# Fitting a helical minibinder to the strands of a Klebsiella BapA/Bap/LapF prefix-like domain

The chemical problem at this site is a mixed surface: valines and a tyrosine lie among threonines, asparagines and an aspartate, spread over strands and loops. A binder has to cover the greasy parts without leaving the neighbouring polar groups stranded away from water.

The target was a BapA/Bap/LapF family prefix-like domain-containing protein from Klebsiella pneumoniae, possibly just one domain of it, and the binder was a 76-residue helical miniprotein. The structures and binding effects here were all computed, so read them as presumably sensible guesses and not as measurements.

Target sequence: MKNINITAKDTGVKYTVDGNLVNLNTQSVVVLHIKREDISSFSRQGNDLVLKINDGSTLTLKDFFVNDANGHHSDLVLQDDDSGALWWLEGAGTSDAHYSLISDI

Starting binder: SRELRQLERDLKEMHRLIKEAEKAGAPEQDLTPLRAIRDTARKSIKKGRVRLAFRLLRAFLRVMRPWEEARRAAQQ

Predicted complex (target, then binder):
């Protein structure tokens, strides 16, 4: 996957990576430039969030569920580049997972 | 100030460590966050934001540590 945007929550540092395995070195907001419909499934594998994409590929966000000192883990946002819509994944790794539309991150 | 001069030296050390990691063959995905932290630290130091700059130094060392540990282990 290309153009994965990462913002470190503790410092505000922003960077972009490409790949199918992304090491999160601190709690981050991760933005993917794909549509909700492009993802076939999510799963939690230990501390990692694994996405299966409809094209048969996978994306692994390593340490996504590692908590900071305040008990917060990383967050995932899907940016629909056609509409500009931002979809925030709530309840990641749980049966209650769902998307909320947000106006900004 | 003394703190800002120390942070300028720390910034030079960040640059040196990134160059060492490049030379040692670190993949781009490992280098990208290090460069972003250094660039943000440089901006923070220029603006005199001492507390943020120290936090960025700590973040840099946290990201660098697993790379340094893996490199040291591979030399045994």
């Amino acid at each position: 996957m290309k153009n994965i945007n990462i913002t470190a929550k503790d410092t505000g540092v922003k960077y972009t990576v490409d790949g199918n395995l992304v090491n999160l070195n601190t709690q981050s907001v991760v933005v993917l430039h794909i549509k909700r419909e492009d993802i076939s499934s999510f799963s939690r594998q230990g501390n990692d969030l694994v996405l299966k994409i409809n094209d048969g590929s996978t994306l692994t966000l390593k340490d996504f569920f590692v908590n900071d000192a305040n008990g917060h883990h990383s967050d995932l946002v899907l940016q629909d580049d056609d509409s500009g819509a931002l979809w925030w994944l709530e309840g990641a790794g749980t049966s209650d997972a769902h998307y909320s539309l947000i106006s900004d991150i | 100030s003394r703190e800002l001069r120390q942070l300028e030296r720390d910034l030079k050390e960040m640059h040196r460590l990134i160059k060492e990691a490049e030379k040692a063959g670190a993949p781009e995905q490992d280098l990208t966050p290090l460069r972003a932290i250094r660039d943000t630290a440089r901006k923070s130091i220029k603006k005199g934001r001492v507390r943020l700059a120290f936090r960025l130094l700590r973040a840099f060392l946290r990201v660098m540590r697993p790379w340094e540990e893996a490199r040291r282990a591979a030399q045994q």

In the starting model, binder helix 2 lay against the target's strands, with Gln29 at target Val17, Thr32 at Tyr15 and Val17, Pro33 and Ala36 at Tyr15, and Ile37 and Thr40 at Val13. Binder helix 3 faced the loops, with Leu56 at target Thr11, Arg62 at Asp10 and Val63 at Asn25. Each round made one change to the running best, initially this design.

## Round 1: T40F

Once T40F was made, the binder was predicted to grip the target far more loosely than the running best. Thr40, in binder helix 2, had rested against target Val13, and with phenylalanine there the complex could not be placed reliably. An aromatic ring can be a good partner for valine, but this one presumably needed more room than was available. Thr40 stayed.

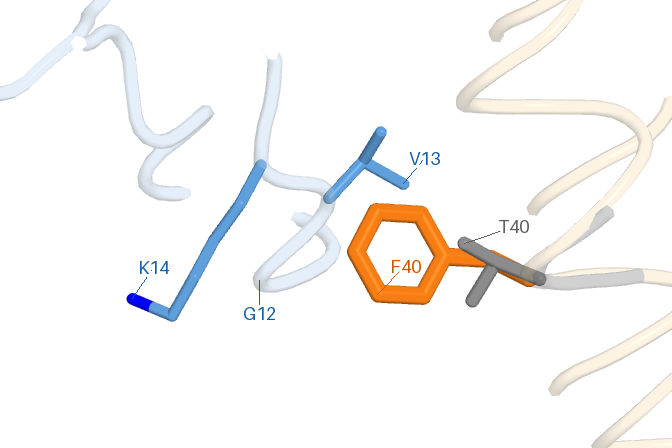
T40F near target Gly12, Val13 and Lys14, with the variant laid onto the earlier pose; close-ups show the old side chain gray, the new one orange and target residues blue. Each close-up shows one of several predicted models, with close polar atoms joined by dashes; a bond that most other predictions lack is treated as absent in the text.

## Round 2: L56P

L56P versus the running best, on predicted binding: a large advantage to the running best. Leu56 of binder helix 3 had leaned on target Thr11, whereas the proline variant had no dependable binding geometry. Proline lacks both leucine's reach and a backbone NH, so it probably disturbed the helix as well as the contact. Leu56 was retained.

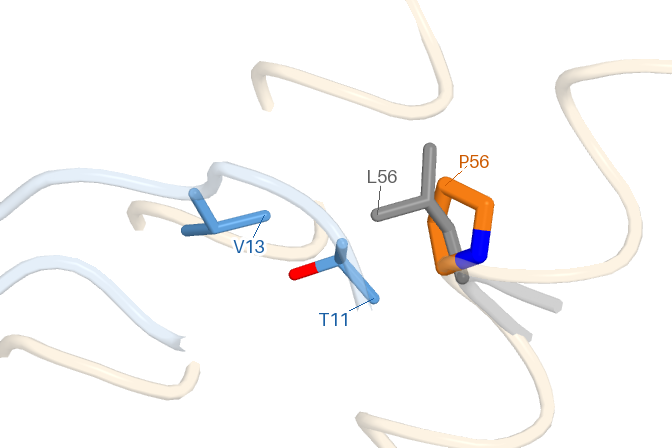
L56P beside target Thr11 and Val13.

## Round 3: P33L

The computed verdict on P33L was beneficial. Pro33, in binder helix 2, had contacted target Tyr15, and leucine kept that contact while also reaching target Asn25. Its longer nonpolar side chain plausibly filled the space between them better.

That apparently outweighed some losses: binder Gln29 gave up its hydrogen bond to the target Asn23 backbone, Thr32 its contact with target Val17, and Ala36 its close fit against target Tyr15. P33L was carried forward.

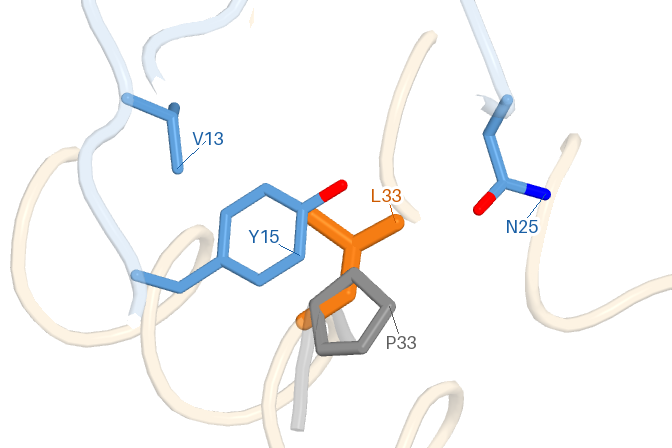
P33L with target Val13, Tyr15 and Asn25.

## Round 4: L33A

With L33A, the modelled grip was looser than that of the running best. Alanine still met target Tyr15 but fell short of Asn25. Binder Gln29 regained its bond to the target Asn23 backbone and Ala36 settled back against Tyr15, yet these did not compensate. Since alanine also favors helices, leucine's benefit probably came from its reach more than from simply removing proline. Leu33 stayed.

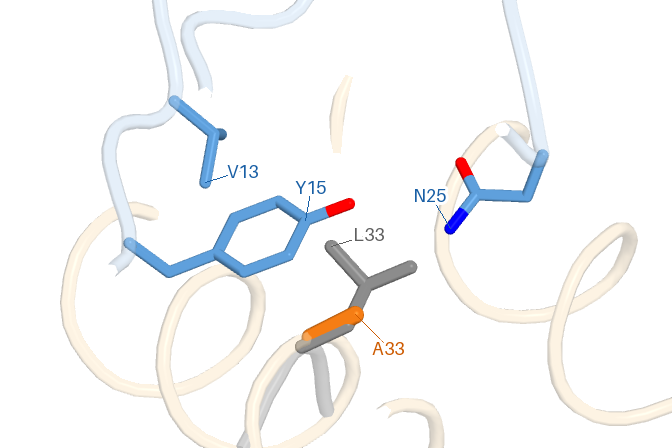
L33A with target Val13, Tyr15 and Asn25.

## Round 5: P66Q

Set against the running best, P66Q had the advantage in predicted binding. Pro66, in binder helix 3, had made no consistent contact with the target, while glutamine hydrogen-bonded to target Asn25. Amides pair well because each can both donate and accept hydrogen bonds. Losing a proline may also have steadied the helix, and this round could not separate the two effects. P66Q joined P33L in the running best.

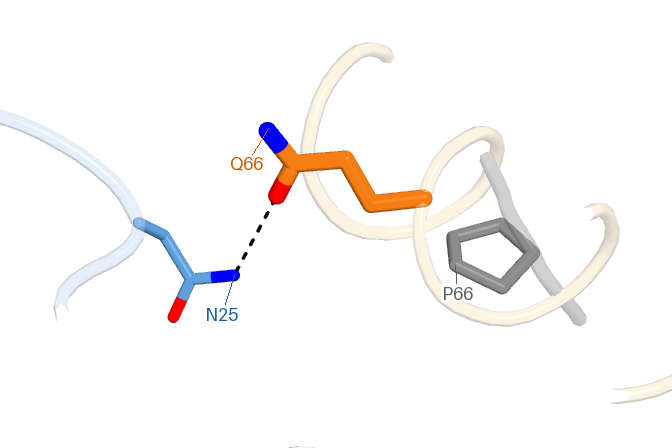
P66Q near target Asn25, with the old binder laid onto the new pose.

## Round 6: E13R

E13R was computed to be detrimental. Neither glutamate nor arginine at this position in binder helix 1 engaged the target, so the contacts did not explain the result. Reversing a charge on an already arginine-rich binder might have been unfavorable, but that is speculation. Glu13 was kept.

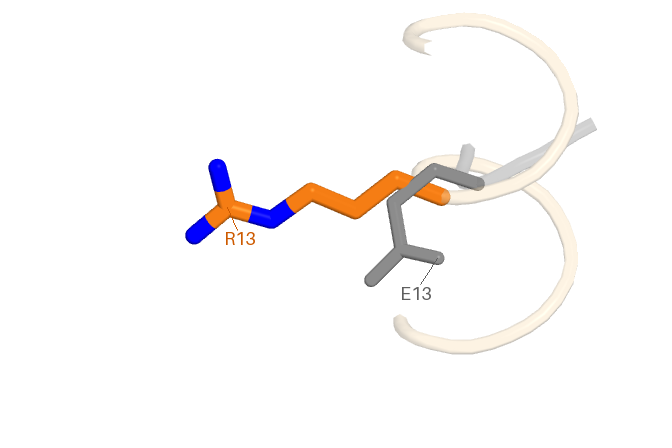
E13R, with no target residue close enough to be drawn.

## Round 7: R55H

After R55H, the binder was expected to hold the target more loosely than the running best. Arg55, in binder helix 3, had hydrogen-bonded to the backbone of target Asp10. Histidine preserved that bond and added contact with target Thr11, so the contacts alone gave no reason for the decline. Arginine's positive charge may have been useful near the aspartate, since histidine is mostly neutral. Arg55 remained.

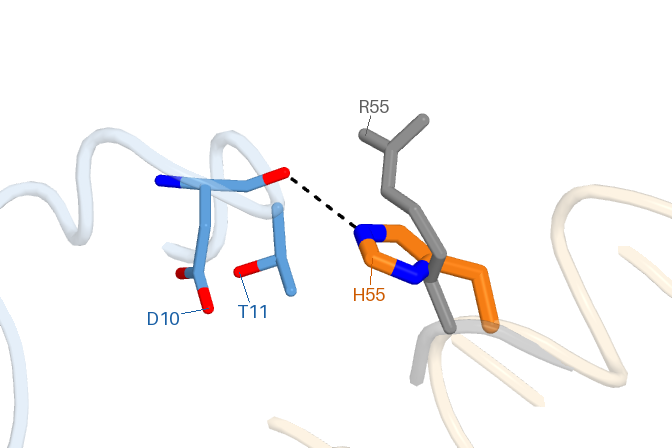
R55H beside target Asp10 and Thr11.

## Round 8: Q29A

Between Q29A and the running best, predicted binding favored the running best by a wide margin. Gln29 of binder helix 2 had lain against target Val17 and, in this model, hydrogen-bonded to the backbone of target Asp18 and Leu21. Alanine only grazed Val17. Glutamine seemed to do two jobs, covering the valine with its methylenes and engaging backbone with its amide, and a methyl group could replace neither. The change was dropped.

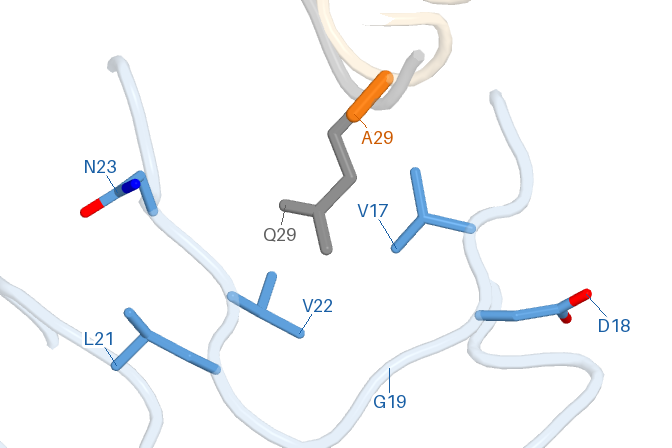
Q29A among target Val17, Asp18, Gly19, Leu21, Val22 and Asn23.

## Round 9: A59L

A59L came out as inconsequential for predicted binding. Ala59, in binder helix 3, had only brushed target Thr11, while leucine sat against both Thr11 and Thr26. Binder Leu52 also gained contact with target Thr11, and Gln66 nestled against target Asn25. However, the salt bridge from binder Arg62 to target Asp10 disappeared, so the gains and the loss may have cancelled. Ala59 stayed.

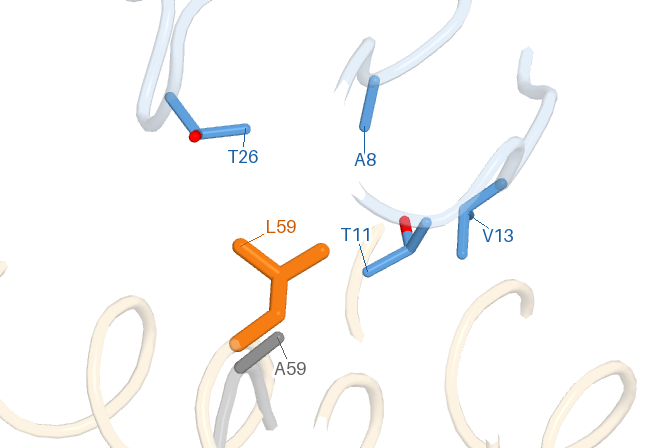
A59L with target Ala8, Thr11, Val13 and Thr26.

## Round 10: L33Q

Once L33Q was introduced, the predicted grip was much looser than the running best's. Binder Leu33 had fitted against target Tyr15 and Asn25. Glutamine hydrogen-bonded to both and still lay against the tyrosine, but the whole binder shifted position. New hydrogen bonds are not automatically a gain, because polar groups must shed water to form them. Taken with proline and alanine, this suggested that the position needed both reach and nonpolar character. Leu33 was retained.

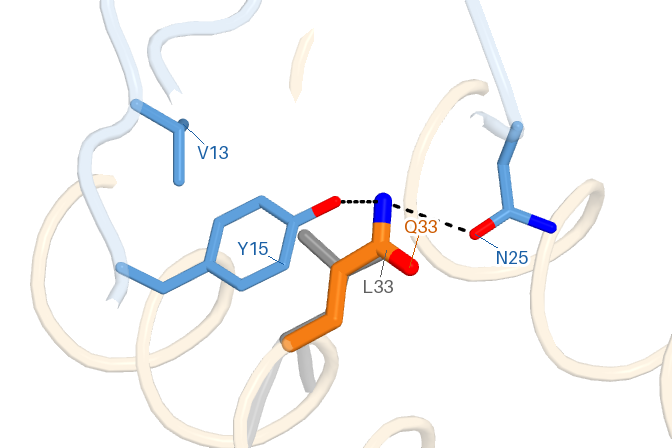
L33Q with target Val13, Tyr15 and Asn25.

## Round 11: A36I

A36I versus the running best, on modelled binding: a large advantage to the running best. Ala36, in binder helix 2, had lightly touched target Val13, Lys14 and Tyr15, and isoleucine left the complex without a trustworthy arrangement. Light contact need not mean spare room: the helix probably passed too close to the strand here for a branched side chain. Ala36 stayed.

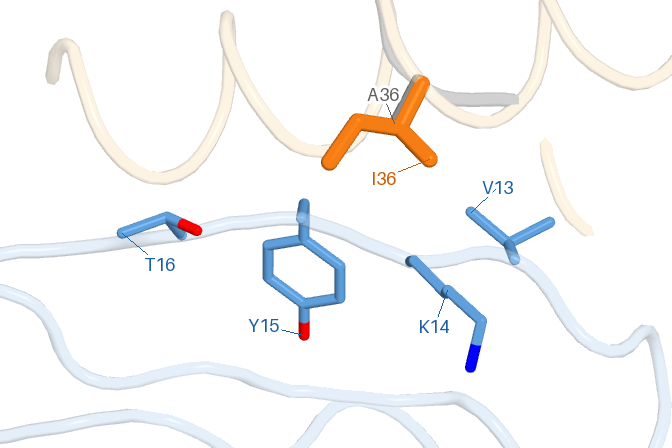
A36I near target Val13, Lys14, Tyr15 and Thr16, with the variant laid onto the earlier pose.

## Round 12: L61D

The predicted verdict on L61D was beneficial. Neither leucine nor aspartate at this position in binder helix 3 made lasting contact with the target, so no direct interaction accounted for the gain. Aspartate might have paired with the binder's own Arg58 or Arg65, each about a helical turn away, although that is only an inference. L61D was carried forward alongside P33L and P66Q.

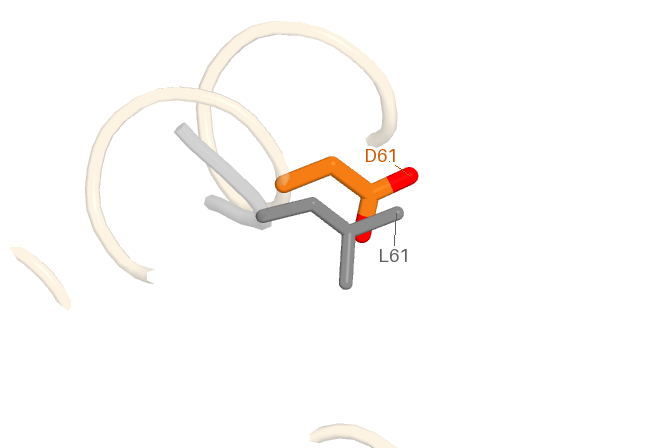
L61D, with no target residue near enough to be drawn.

## Round 13: Q29M

With Q29M, the binder was predicted to grip more loosely than the running best. Binder Gln29 had been touching target Val17 and hydrogen-bonding to the Asn23 backbone. Methionine contacted target Val17 and Val22 but made no such bond, and binder Gln66 also lost its bond to the target Asn25 backbone. Nonpolar length apparently replaced only part of what glutamine offered. Gln29 stayed.

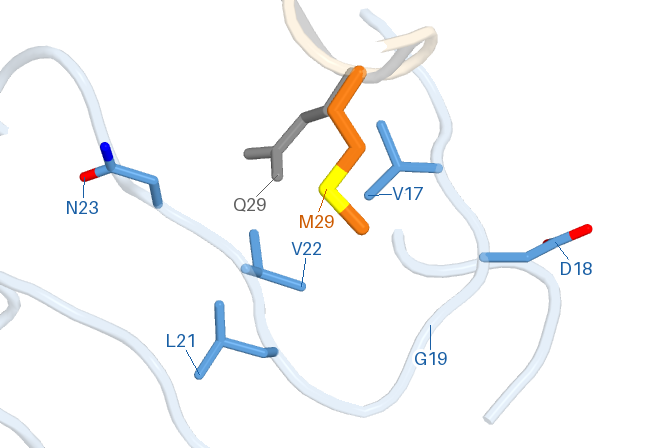
Q29M among target Val17, Asp18, Gly19, Leu21, Val22 and Asn23.

## Round 14: S44A

S44A against the running best was a tie in computed binding. This position in binder helix 2 had no regular contact with the target before or after, so losing the hydroxyl presumably mattered little. Ser44 was left in place.

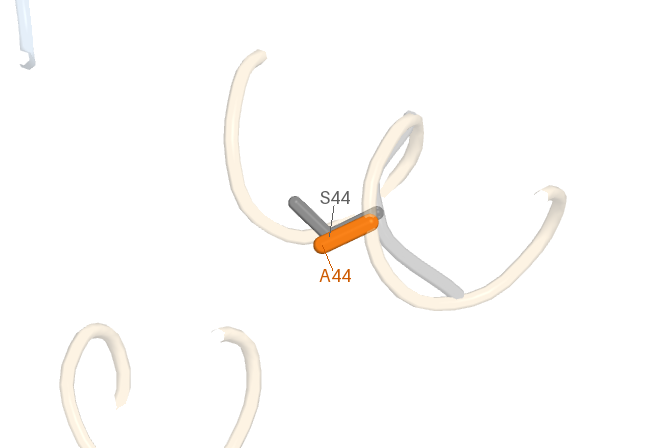
S44A, with no target residue within drawing range.

## Round 15: L56N

L56N was predicted to be strongly detrimental. Where binder Leu56 had pressed against target Thr11, asparagine only skimmed Thr11 and Val13. Threonine is polar, but its methyl group offers a nonpolar surface that leucine can cover. Together with the proline result, this suggested a need for a hydrophobic, helix-friendly residue. Leu56 was kept.

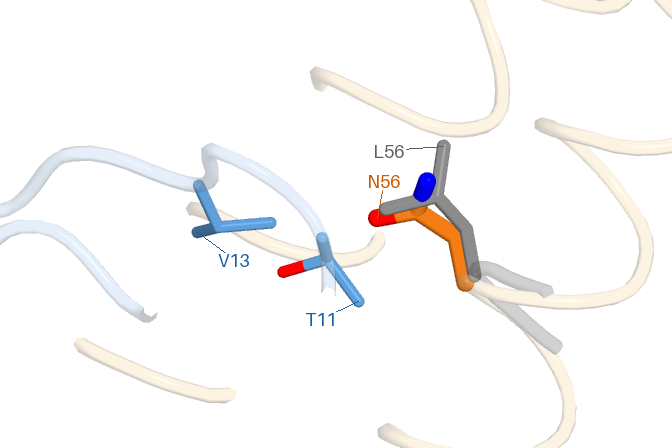
L56N beside target Thr11 and Val13.

## Round 16: Q29S

Once Q29S was made, the expected grip was far looser than that of the running best. Serine kept binder Gln29's contact with target Val17 but lost its hydrogen bond to the Asn23 backbone, presumably because the hydroxyl could not reach. Both short replacements had now suffered large losses and methionine a lesser one, pointing to a need for length as well as a polar tip. Gln29 remained.

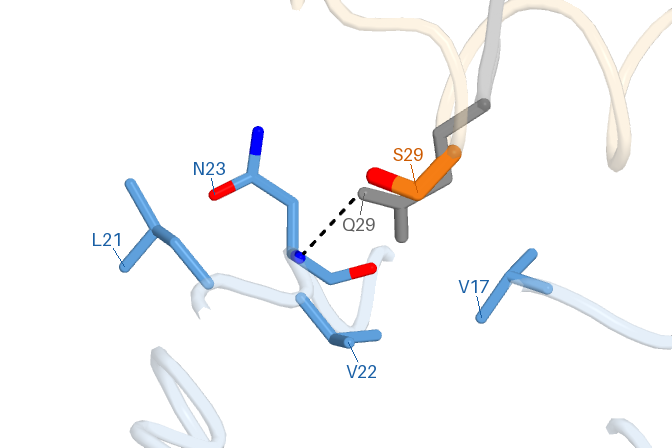
Q29S with target Val17, Leu21, Val22 and Asn23.

## Round 17: R62L

R62L versus the running best, on predicted binding: advantage to the running best. Arg62 of binder helix 3 had formed a salt bridge with target Asp10, whereas leucine made only glancing contact with target Asn25. The likely cost was losing the charge pair with little in return. Arg62 stayed.

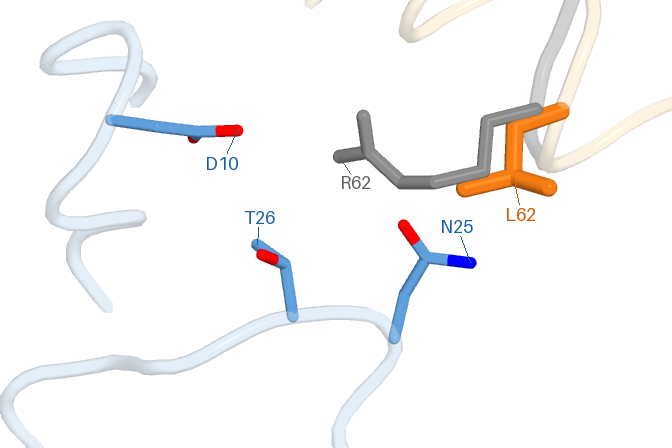
R62L with target Asp10, Asn25 and Thr26.

## Round 18: Q75N

The computed effect of Q75N was inconsequential. Near the end of binder helix 3, neither amide made persistent contact with the target, so shortening the side chain had little to disturb. Gln75 was retained.

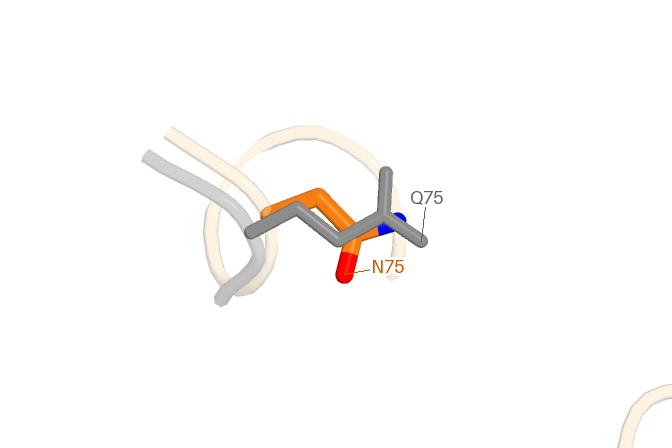
Q75N, with no target residue close enough to appear.

## Round 19: R55H

When R55H was tried again, now with L61D present, the binder was predicted to grip more loosely than the running best. This time binder Arg55 had rested against target Thr11. Histidine kept that contact and added a hydrogen bond to the target Asp10 backbone. As in round 7, the contacts did not explain the decline, and lost positive charge remained a possible cause. Arg55 stayed.

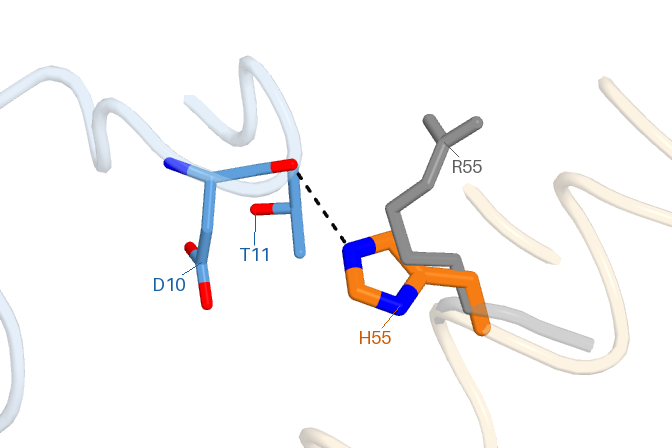
R55H next to target Asp10 and Thr11.

## What this target wants from a binder

The best design overall carried P33L/L61D/P66Q. It was predicted to bind far better than the start, with a confidently modelled interface.

Final binder: SRELRQLERDLKEMHRLIKEAEKAGAPEQDLTLLRAIRDTARKSIKKGRVRLAFRLLRAFDRVMRQWEEARRAAQQ

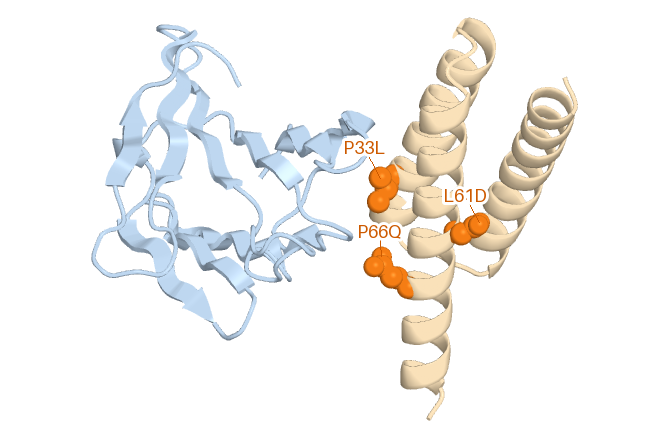
The whole final complex, with the target pale blue, the binder pale orange and side chains that differ from the start as orange spheres.

On binder helix 2, the predictions favored glutamine at position 29, long enough to cover target Val17 and hydrogen-bond to nearby backbone, finally that of Asn23. They favored leucine at 33, spanning target Tyr15 and Asn25, and compact residues at 36 and 40, where the helix approached target Val13.

On binder helix 3, they favored hydrophobic Leu56 against target Thr11, Arg55 beside the same loop, Arg62 paired with target Asp10, and Gln66 hydrogen-bonded to the side chain and backbone of target Asn25. Asp61 was preferred without any steady contact of its own. Binder Thr32, Ile37 and Val63 met target Tyr15, Val13 and Asn25 respectively, but were never varied.

The predictions argued against bulk at binder positions 36 and 40, short or purely nonpolar side chains at 29, alanine or glutamine at 33, and proline or asparagine at 56. They also disfavored giving up the arginines at 55 and 62, or replacing Glu13 with arginine.